Designing an antibody Fv against a DUF6922 protein

The target is a DUF6922 domain-containing protein from the Microgenomates group. The site is a largely helical surface, rich in lysine and arginine, with hydrophobic side chains among them and a loop alongside.

Target sequence: MANKLPRRFAKYFWDVDPKKIDLVVNDDYVIKRMLDLSETSGIKWLLKRYGVAKIKQVLRHSRGIKRKTAWFWMNVLNLPKEEIKCLRTPYQSTPFGV

Starting Fv: VH: QVQLQQWGAGLLKPSETLSLTCAVYGGSIRDNEWSWIRQPPGKGLEWIGEIDPGVGAYYNPSLKSRVTISVDTSKNQFSLKLSSVTAADTAVYYCARFGSGDGDGLDTNWGQGTLVTVSS VL: DVVMTQSPLSLPVTPGEPASISCRSSQSLLIVPGLSLLDWYLQKPGQSPQLLIYLGQDRASGVPDRFSGSGSGTDFTLKISRVEAEDVGVYYCMQSLNNRYTFGQGTKVEIK

Co-folded model of the target and the binder:
Amino acid sequence: MANKLPRRFAKYFWDVDPKKIDLVVNDDYVIKRMLDLSETSGIKWLLKRYGVAKIKQVLRHSRGIKRKTAWFWMNVLNLPKEEIKCLRTPYQSTPFGV
Amino acid sequence: QVQLQQWGAGLLKPSETLSLTCAVYGGSIRDNEWSWIRQPPGKGLEWIGEIDPGVGAYYNPSLKSRVTISVDTSKNQFSLKLSSVTAADTAVYYCARFGSGDGDGLDTNWGQGTLVTVSS
Amino acid sequence: DVVMTQSPLSLPVTPGEPASISCRSSQSLLIVPGLSLLDWYLQKPGQSPQLLIYLGQDRASGVPDRFSGSGSGTDFTLKISRVEAEDVGVYYCMQSLNNRYTFGQGTKVEIK
């Protein structure tokens, strides 16, 4: 059960069968989606489940996070902008609005 | 279960370079951030820095000019070098992994500690 | 720089009695309502530090429920409801807000 997505968060994962999400194997995917779409209770769960260190790592390394989401969490977590891969120039090869 | 084992020379002369190594067992070094912390005898804990294998190292500003943390992924190890040591660098040095979640809550993993003494 | 200040620095206790340790940060550690990036560690004699509390209030894996954390933002408290002999050691608070961790000075808890 610890490796399964809580049912209350299934609404954020409309593009897959949420019962098939493995919280260990799919950690990057879950963290990105929850940072982008969830609210205080989802963020609280995320921090308890993965720890702040893992969440910082995902923010630093992961591609495909929306720029506004990365900026928001960079500021909330007080991270230097130069550490965040998706905010570095000339990283941008993604479509408009990301 | 991640476990950390550390080693290195425990006695140094002033101006030498402190060099410690930490081996990671029960997990991949690529999947975590790894820290070094020190504790002078009878005093509190001081964070030295950490390394994120995919990004790089981050250091305590008071030590930044003298410290290097690096990773050897082929050996599943990370290391600390602290240059130009003085008696003030005498401490127990720990490697650690901070905060990792599982089904039962967060935990941390620390090495056993290495006393490094800098002679006068 | 985030400065972490603990009080008291020395806390002699009698087994079975409660204990309380205070930690204050020089800036807010709050990230979302109800969650602050403040952890508590215990270093037992001759051992490496071990995590007790994270996010201000949540017990780490395997930590007994006699340990509790409270507070938010800048002011935090660790409580031990009934001190046991195995609880002796030095307690540290630590902030993890940015990419630099800062420890308090430590509170030495010992049996009197």

Binder residues carry H: or L: for the heavy or light chain, numbered sequentially along each, and unprefixed residues are the target's. All structures and outcomes here are computed predictions, untested by experiment. Each step modifies the parent, the best design so far, and its substitutions are carried forward only if the modelled interface improves.

Step 1 is L:p.Pro33Ser/L:p.Leu35Asn/L:p.Leu55Ile. The proline grazes Thr40, L:Leu35 rests on Lys44, and L:Leu55 on Leu47 and Lys48. The modelled interface deteriorates sharply, leaving no reliable pose. Lost hydrophobic cover on this helix may contribute.

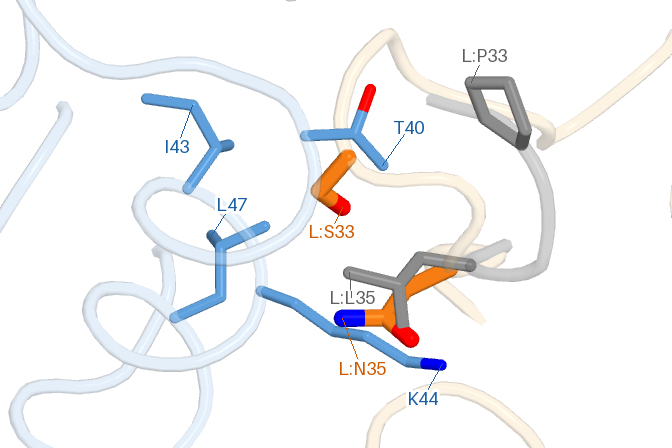
L:p.Leu35Asn/L:p.Pro33Ser overlaid on the parent's pose near Thr40, Lys44 and Leu47, with old side chains gray, new ones orange and target residues blue. Only one of the repeated predictions is pictured each time, with dashes for its possible hydrogen bonds; some don't hold up in repeat predictions, and the text doesn't count them.

Step 2, H:p.Asp31Leu/L:p.Val32Ala, changes an aspartate brushing Lys54 and Gln57 and a valine brushing Thr40, Ile43 and Trp73. The modelled interface deteriorates badly. The Fv has no convincing placement, which such marginal contacts do not explain.

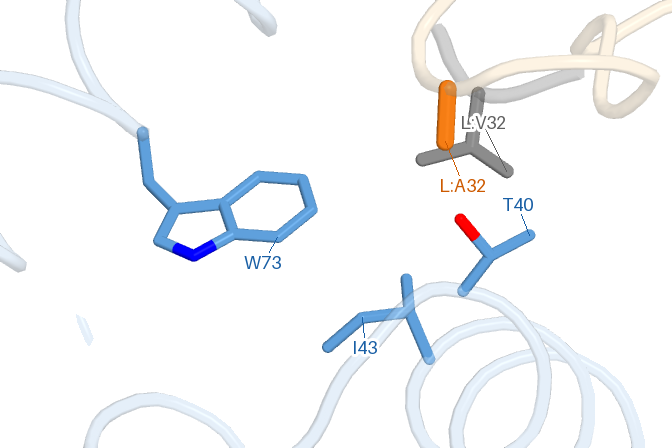
L:p.Val32Ala beside Thr40, Ile43 and Trp73.

In step 3, H:p.Gly54Val/H:p.Tyr58Ser/L:p.Leu97Glu, the glycine skims His61, the tyrosine lies against Arg60 and Glu83, and the leucine against Leu77 and Asn78. A large deterioration follows, with no dependable pose. Removing packing from both chains is a plausible cause.

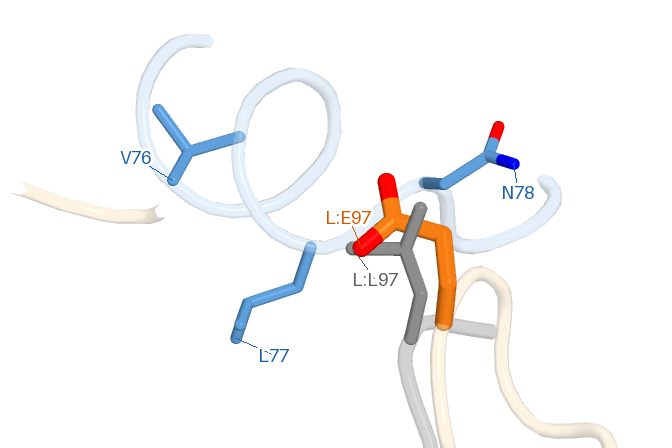
L:p.Leu97Glu overlaid on the parent's pose near Val76, Leu77 and Asn78.

Step 4, L:p.Val32Tyr/L:p.Gln57Asn/L:p.Leu97Asp, alters the valine near Ile43, a glutamine grazing Lys44 and the leucine on Leu77 and Asn78. Again the modelled interface deteriorates greatly and the pose is uncertain. An acid at L:97 is common to this step and the previous one, suggesting it suits the target loop poorly.

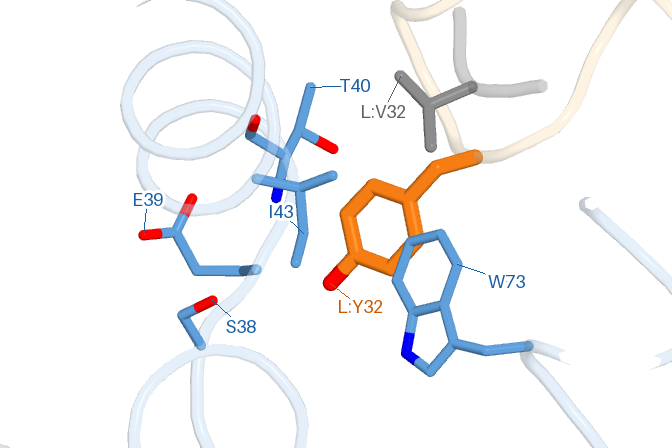
L:p.Val32Tyr near Thr40, Ile43 and Trp73.

Step 5, H:p.Glu33Val/H:p.Gly54Tyr, replaces a glutamate salt-bridged to Arg60 and the glycine by His61. The modelled interface improves greatly, and this becomes the parent. H:Val33 packs against Gln57 and H:Tyr54 against His61, which H:Asp52 releases. The new packing probably outweighs the salt bridge, since H:Glu50 still pairs with Arg60, but neither substitution is tested alone.

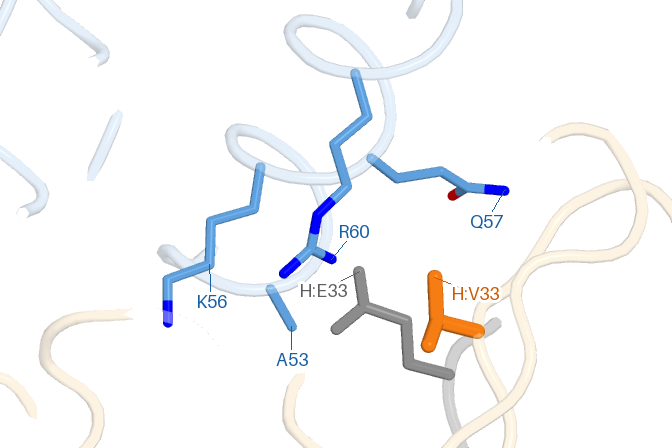
H:p.Glu33Val among Ala53, Lys56, Gln57 and Arg60.

Step 6 is H:p.Tyr58Ile/L:p.Leu97Arg, where the tyrosine now rests on Glu83 and the leucine on Leu77 and Asn78. The modelled interface improves, and both are kept. H:Ile58 contacts Arg60 and Glu83, while L:Arg97 hydrogen-bonds to the Val76 backbone. Exposed carbonyls would favor a donor like arginine over a carboxylate, consistent with the earlier acids.

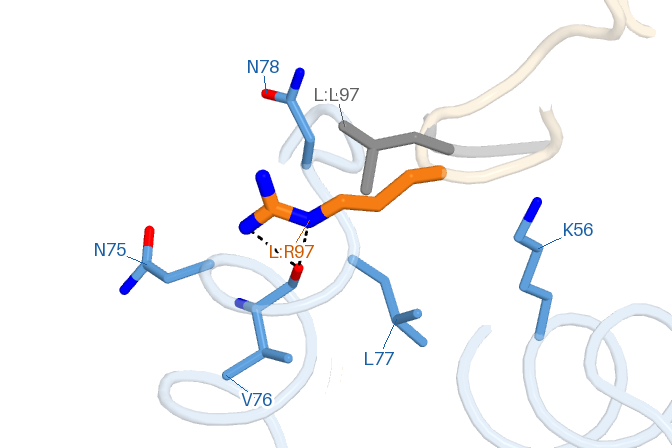
L:p.Leu97Arg beside Asn75, Val76, Leu77 and Asn78.

Step 7, H:p.Asn32Gln/H:p.Glu50Gln, changes an asparagine skimming Gln57 and the glutamate paired with Arg60. The modelled interface deteriorates steeply. H:Gln32 makes no stable contact and H:Gln50 hardly reaches Arg60. Glutamine keeps glutamate's shape without its charge, so the missing salt bridge is the likely cost.

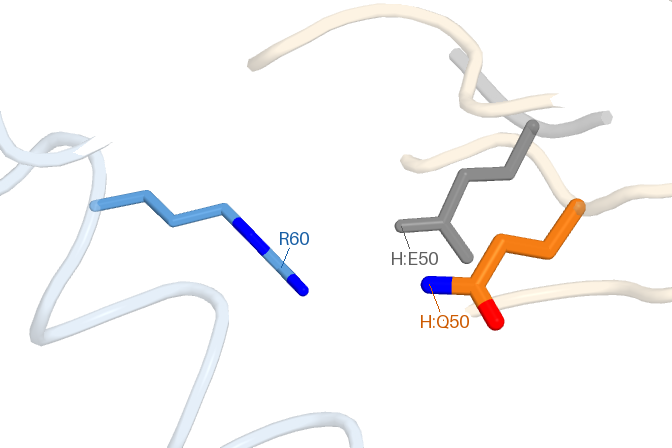
H:p.Glu50Gln beside Arg60.

In step 8, H:p.Asp52Glu/L:p.Ser96Tyr, the aspartate lies on Gln57 and the serine's backbone bonds to Lys56. Here the modelled interface deteriorates. Both contacts survive, H:Glu52 adds a salt bridge to Lys54 and L:Tyr96 meets Val52, but H:Val33, H:Tyr54 and H:Ile58 lose their packing on Gln57, His61 and Glu83, respectively. The larger side chains seem to shift the heavy chain.

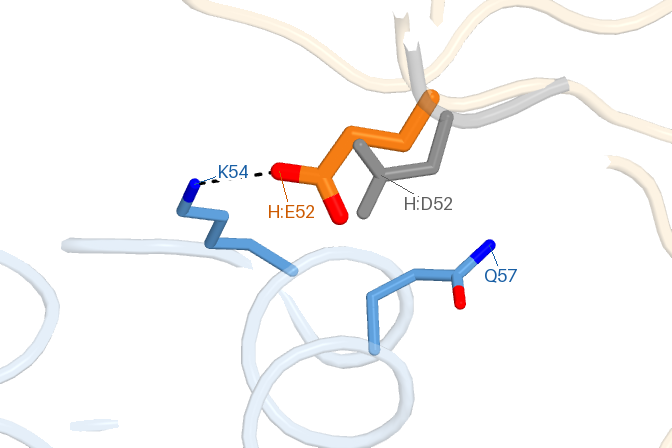
H:p.Asp52Glu near Lys54 and Gln57, with the parent overlaid on the new pose.

Step 9, H:p.Phe98Trp/H:p.Gly99Asp/H:p.Gly103Val, alters CDR-H3 residues lightly touching Ala2, Arg49, Tyr50 and Ala53. The deterioration is severe. Only H:Asp99 still grazes the target, at Arg49, and the same heavy-chain packing disappears. The loop may need its glycines' flexibility.

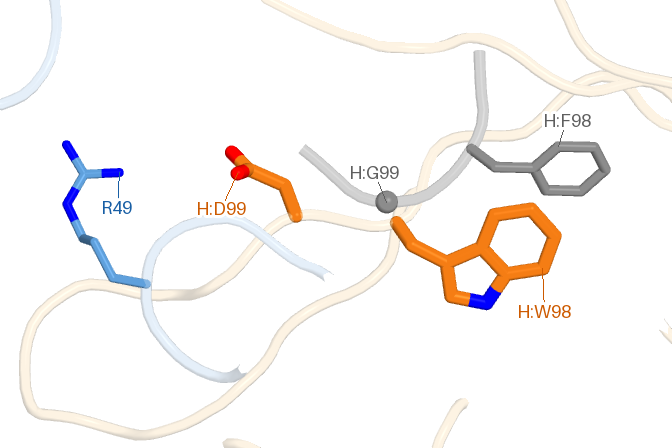
H:p.Gly99Asp/H:p.Phe98Trp with Arg49.

Step 10, L:p.Leu35Pro/L:p.Ser96Phe, replaces the leucine spanning Lys44, Leu47 and Lys48 and the serine bonded to Lys56. The modelled interface deteriorates markedly. Proline retains only Leu47, and phenylalanine reaches Val52 but loses the Lys56 bond. Leucine probably matters for covering the lysines' aliphatic stems.

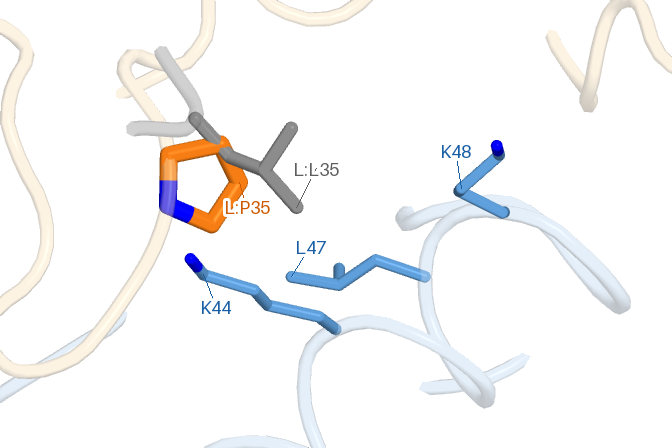
L:p.Leu35Pro against Lys44, Leu47 and Lys48.

Step 11 is H:p.Asn32Gln/L:p.Pro33Val/L:p.Asn99Trp. H:Asn32 grazes Gln57, the proline's backbone bonds to Lys44, and L:Asn99 lies on Pro80 and hydrogen-bonds to Glu83. The modelled interface deteriorates. Both hydrogen bonds go, and tryptophan spreads onto Leu79 and Arg60, which parts from H:Glu50. Its bulk may disturb that salt bridge.

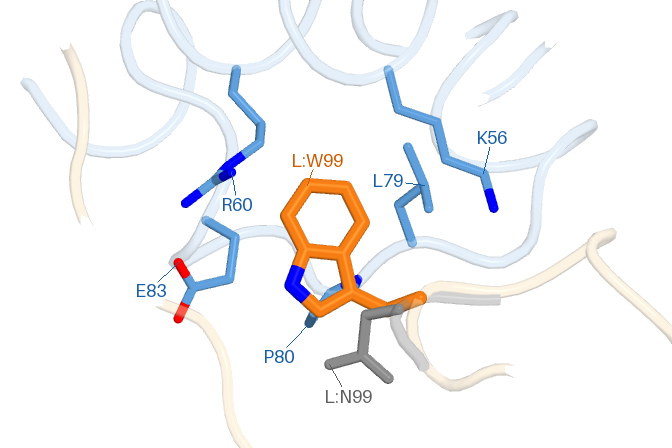
L:p.Asn99Trp among Arg60, Leu79, Pro80 and Glu83.

Step 12, H:p.Asn32Arg/H:p.Leu106Pro/L:p.Asn99Gln, changes the same two asparagines, by Gln57 and Glu83, and a leucine on Gly51. This modelled interface also deteriorates. H:Arg32 approaches Arg49, H:Pro106 meets Lys48, and L:Gln99 loses the Glu83 bond. Charge repulsion and an overlong amide could both contribute.

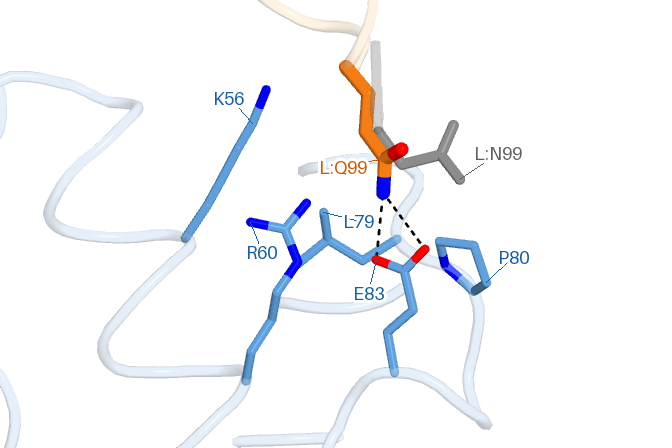
L:p.Asn99Gln near Arg60, Pro80 and Glu83.

In step 13, H:p.Phe98Ile/H:p.Asp104Pro/L:p.Asp58Glu, the phenylalanine brushes Ala53, H:Asp104 has no stable contact, and L:Asp58 pairs with Lys48. The modelled interface improves, giving a new parent. H:Ile98 and L:Glu58 keep their predecessors' contacts, H:Pro104 settles on Val24, and the CDR-H3 backbone gains hydrogen bonds to the backbone of Lys48, Val52 and Ala53. Proline may set the loop's shape, though its effect is not isolated.

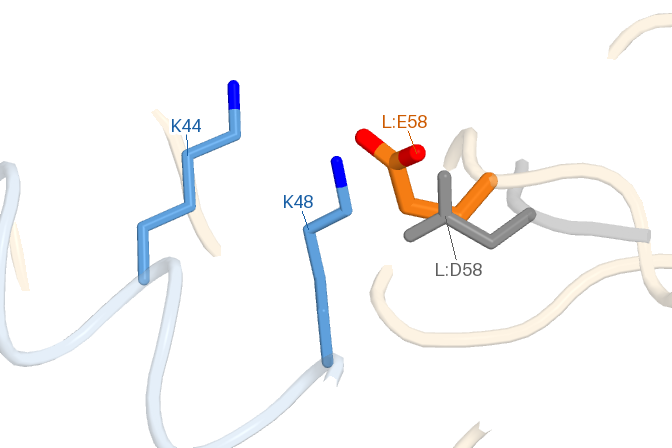
L:p.Asp58Glu beside Lys44 and Lys48.

Step 14, H:p.Val33Lys/L:p.Tyr54Phe, changes the valine on Gln57 and a framework tyrosine on Lys48. The modelled interface deteriorates strongly. Both contacts persist, but H:Lys33 puts positive charge close to Arg60, making repulsion the likelier explanation.

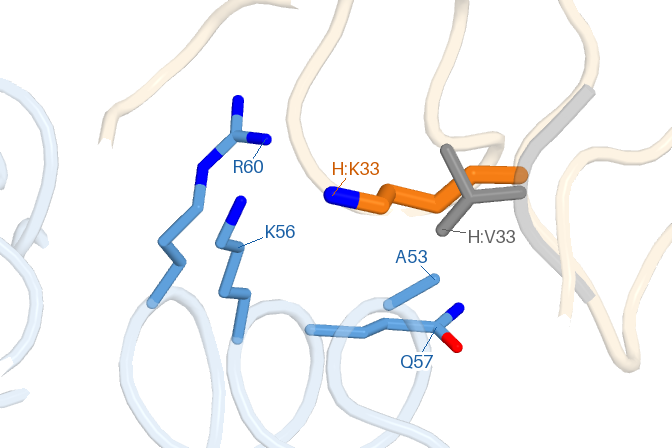
H:p.Val33Lys among Ala53, Lys56, Gln57 and Arg60.

Step 15, H:p.Pro53Glu/L:p.Leu37Pro, replaces a proline skimming Gln57 and a leucine on Val52. The modelled interface holds about level, so the parent stays. H:Glu53 finds no lasting partner and L:Pro37 only grazes Val52. New packing elsewhere, including L:Ile31 on Leu77, may compensate.

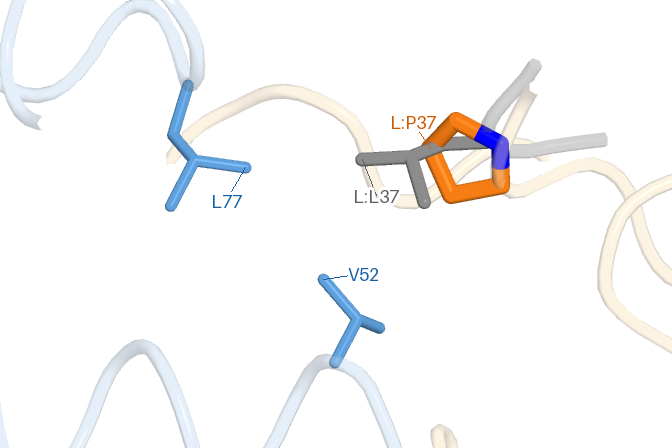
L:p.Leu37Pro near Val52 and Leu77.

In step 16, H:p.Asp31Leu/H:p.Tyr54Phe, the aspartate's backbone bonds to Lys54 and the tyrosine rests on His61. The modelled interface fares much the same, and neither is kept. H:Leu31 picks up Val24 while H:Phe54 leaves His61, perhaps an even trade. This tolerance casts suspicion on L:p.Val32Ala in step 2, although the parent differs.

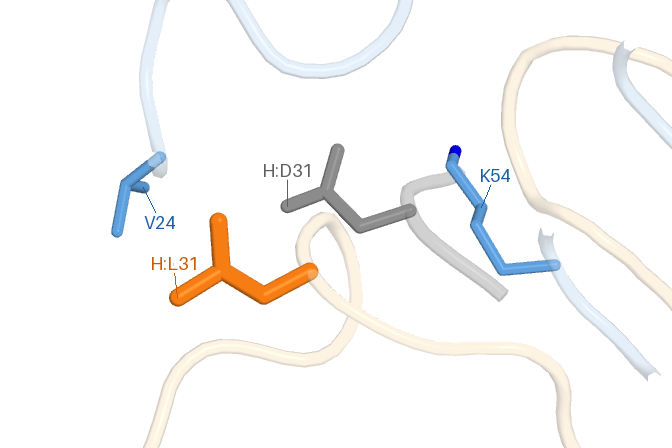
H:p.Asp31Leu with Val24 and Lys54.

Step 17, L:p.Leu37Phe/L:p.Leu55Tyr/L:p.Ser96Gly, changes the leucine on Val52, the leucine on Leu47 and Lys48, and the serine bonded to Lys56. The modelled interface deteriorates heavily. L:Phe37 adds Leu77, but L:Tyr55 loses Lys48, L:Gly96 disengages, and H:Glu50 separates from Arg60. The rings may be too bulky to preserve the fit.

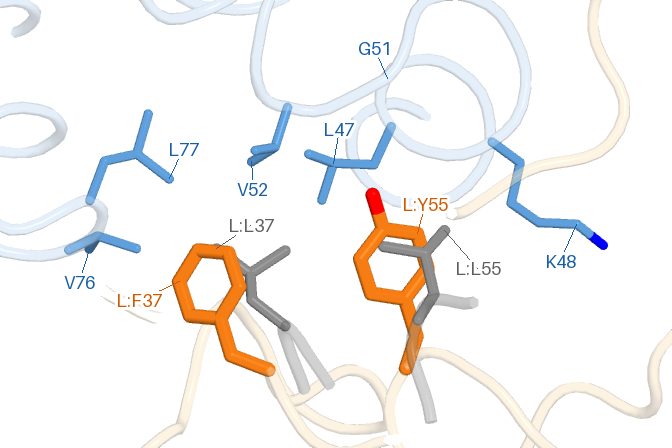
L:p.Leu55Tyr/L:p.Leu37Phe near Leu47, Lys48, Val52 and Leu77.

Step 18 is H:p.Gly101Ser/L:p.Asn98Ser. The glycine skims Leu47 through Gly51, while the asparagine lies on Asn78 and makes backbone bonds to Lys56 and Leu77. The modelled interface deteriorates. L:Ser98 merely brushes Asn78, and CDR-H3 loses backbone bonds to Lys48 and Arg49, suggesting that both loops are unsettled.

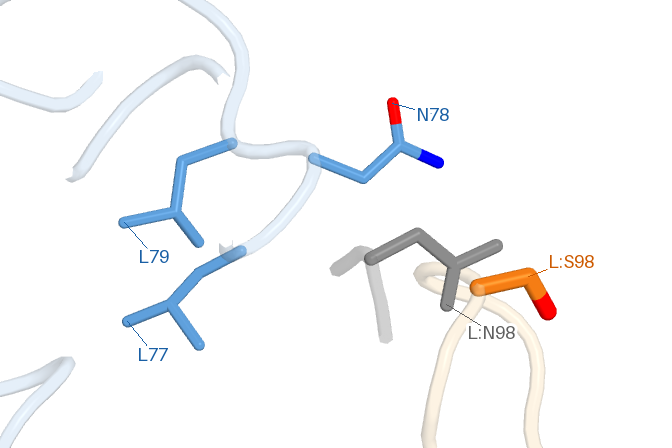
L:p.Asn98Ser beside Leu77, Asn78 and Leu79.

The best design is that of step 13, whose modelled interface is greatly improved over the start. It carries H:p.Glu33Val/H:p.Gly54Tyr/H:p.Tyr58Ile/H:p.Phe98Ile/H:p.Asp104Pro and L:p.Asp58Glu/L:p.Leu97Arg.

Final sequence: VH: QVQLQQWGAGLLKPSETLSLTCAVYGGSIRDNVWSWIRQPPGKGLEWIGEIDPYVGAIYNPSLKSRVTISVDTSKNQFSLKLSSVTAADTAVYYCARIGSGDGPGLDTNWGQGTLVTVSS VL: DVVMTQSPLSLPVTPGEPASISCRSSQSLLIVPGLSLLDWYLQKPGQSPQLLIYLGQERASGVPDRFSGSGSGTDFTLKISRVEAEDVGVYYCMQSRNNRYTFGQGTKVEIK

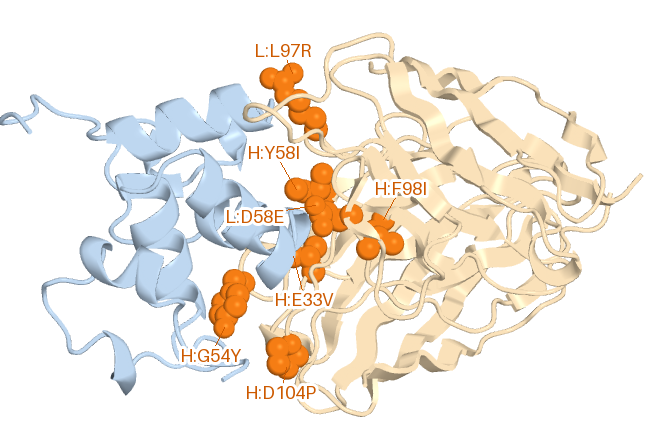
The final complex, with the target pale blue, the binder pale orange and side chains that differ from the start as orange spheres.

The predictions favor well-placed acids against this basic surface, H:Glu50 at Arg60 and an acid at L:58 at Lys48, surrounded by packing. That means aliphatic side chains at L:31, L:35 and L:55 around Leu47, and H:Val33, H:Tyr54 and H:Ile58 along Gln57, His61 and Arg60. The target's backbone matters too: L:Arg97 and L:Asn98 bond to it from Asn75 to Leu77, supported by L:Ser96 at Lys56 and L:Asn99 at Glu83, and a glycine-rich CDR-H3 with H:Pro104 follows it from Lys48 to Ala53. With the caution that substitutions always come in groups here, the predictions disfavor positive charge at H:32 or H:33, acids at L:97, neutralizing H:50, replacing the CDR-H3 glycines, and extra bulk at L:55, L:96 or L:99.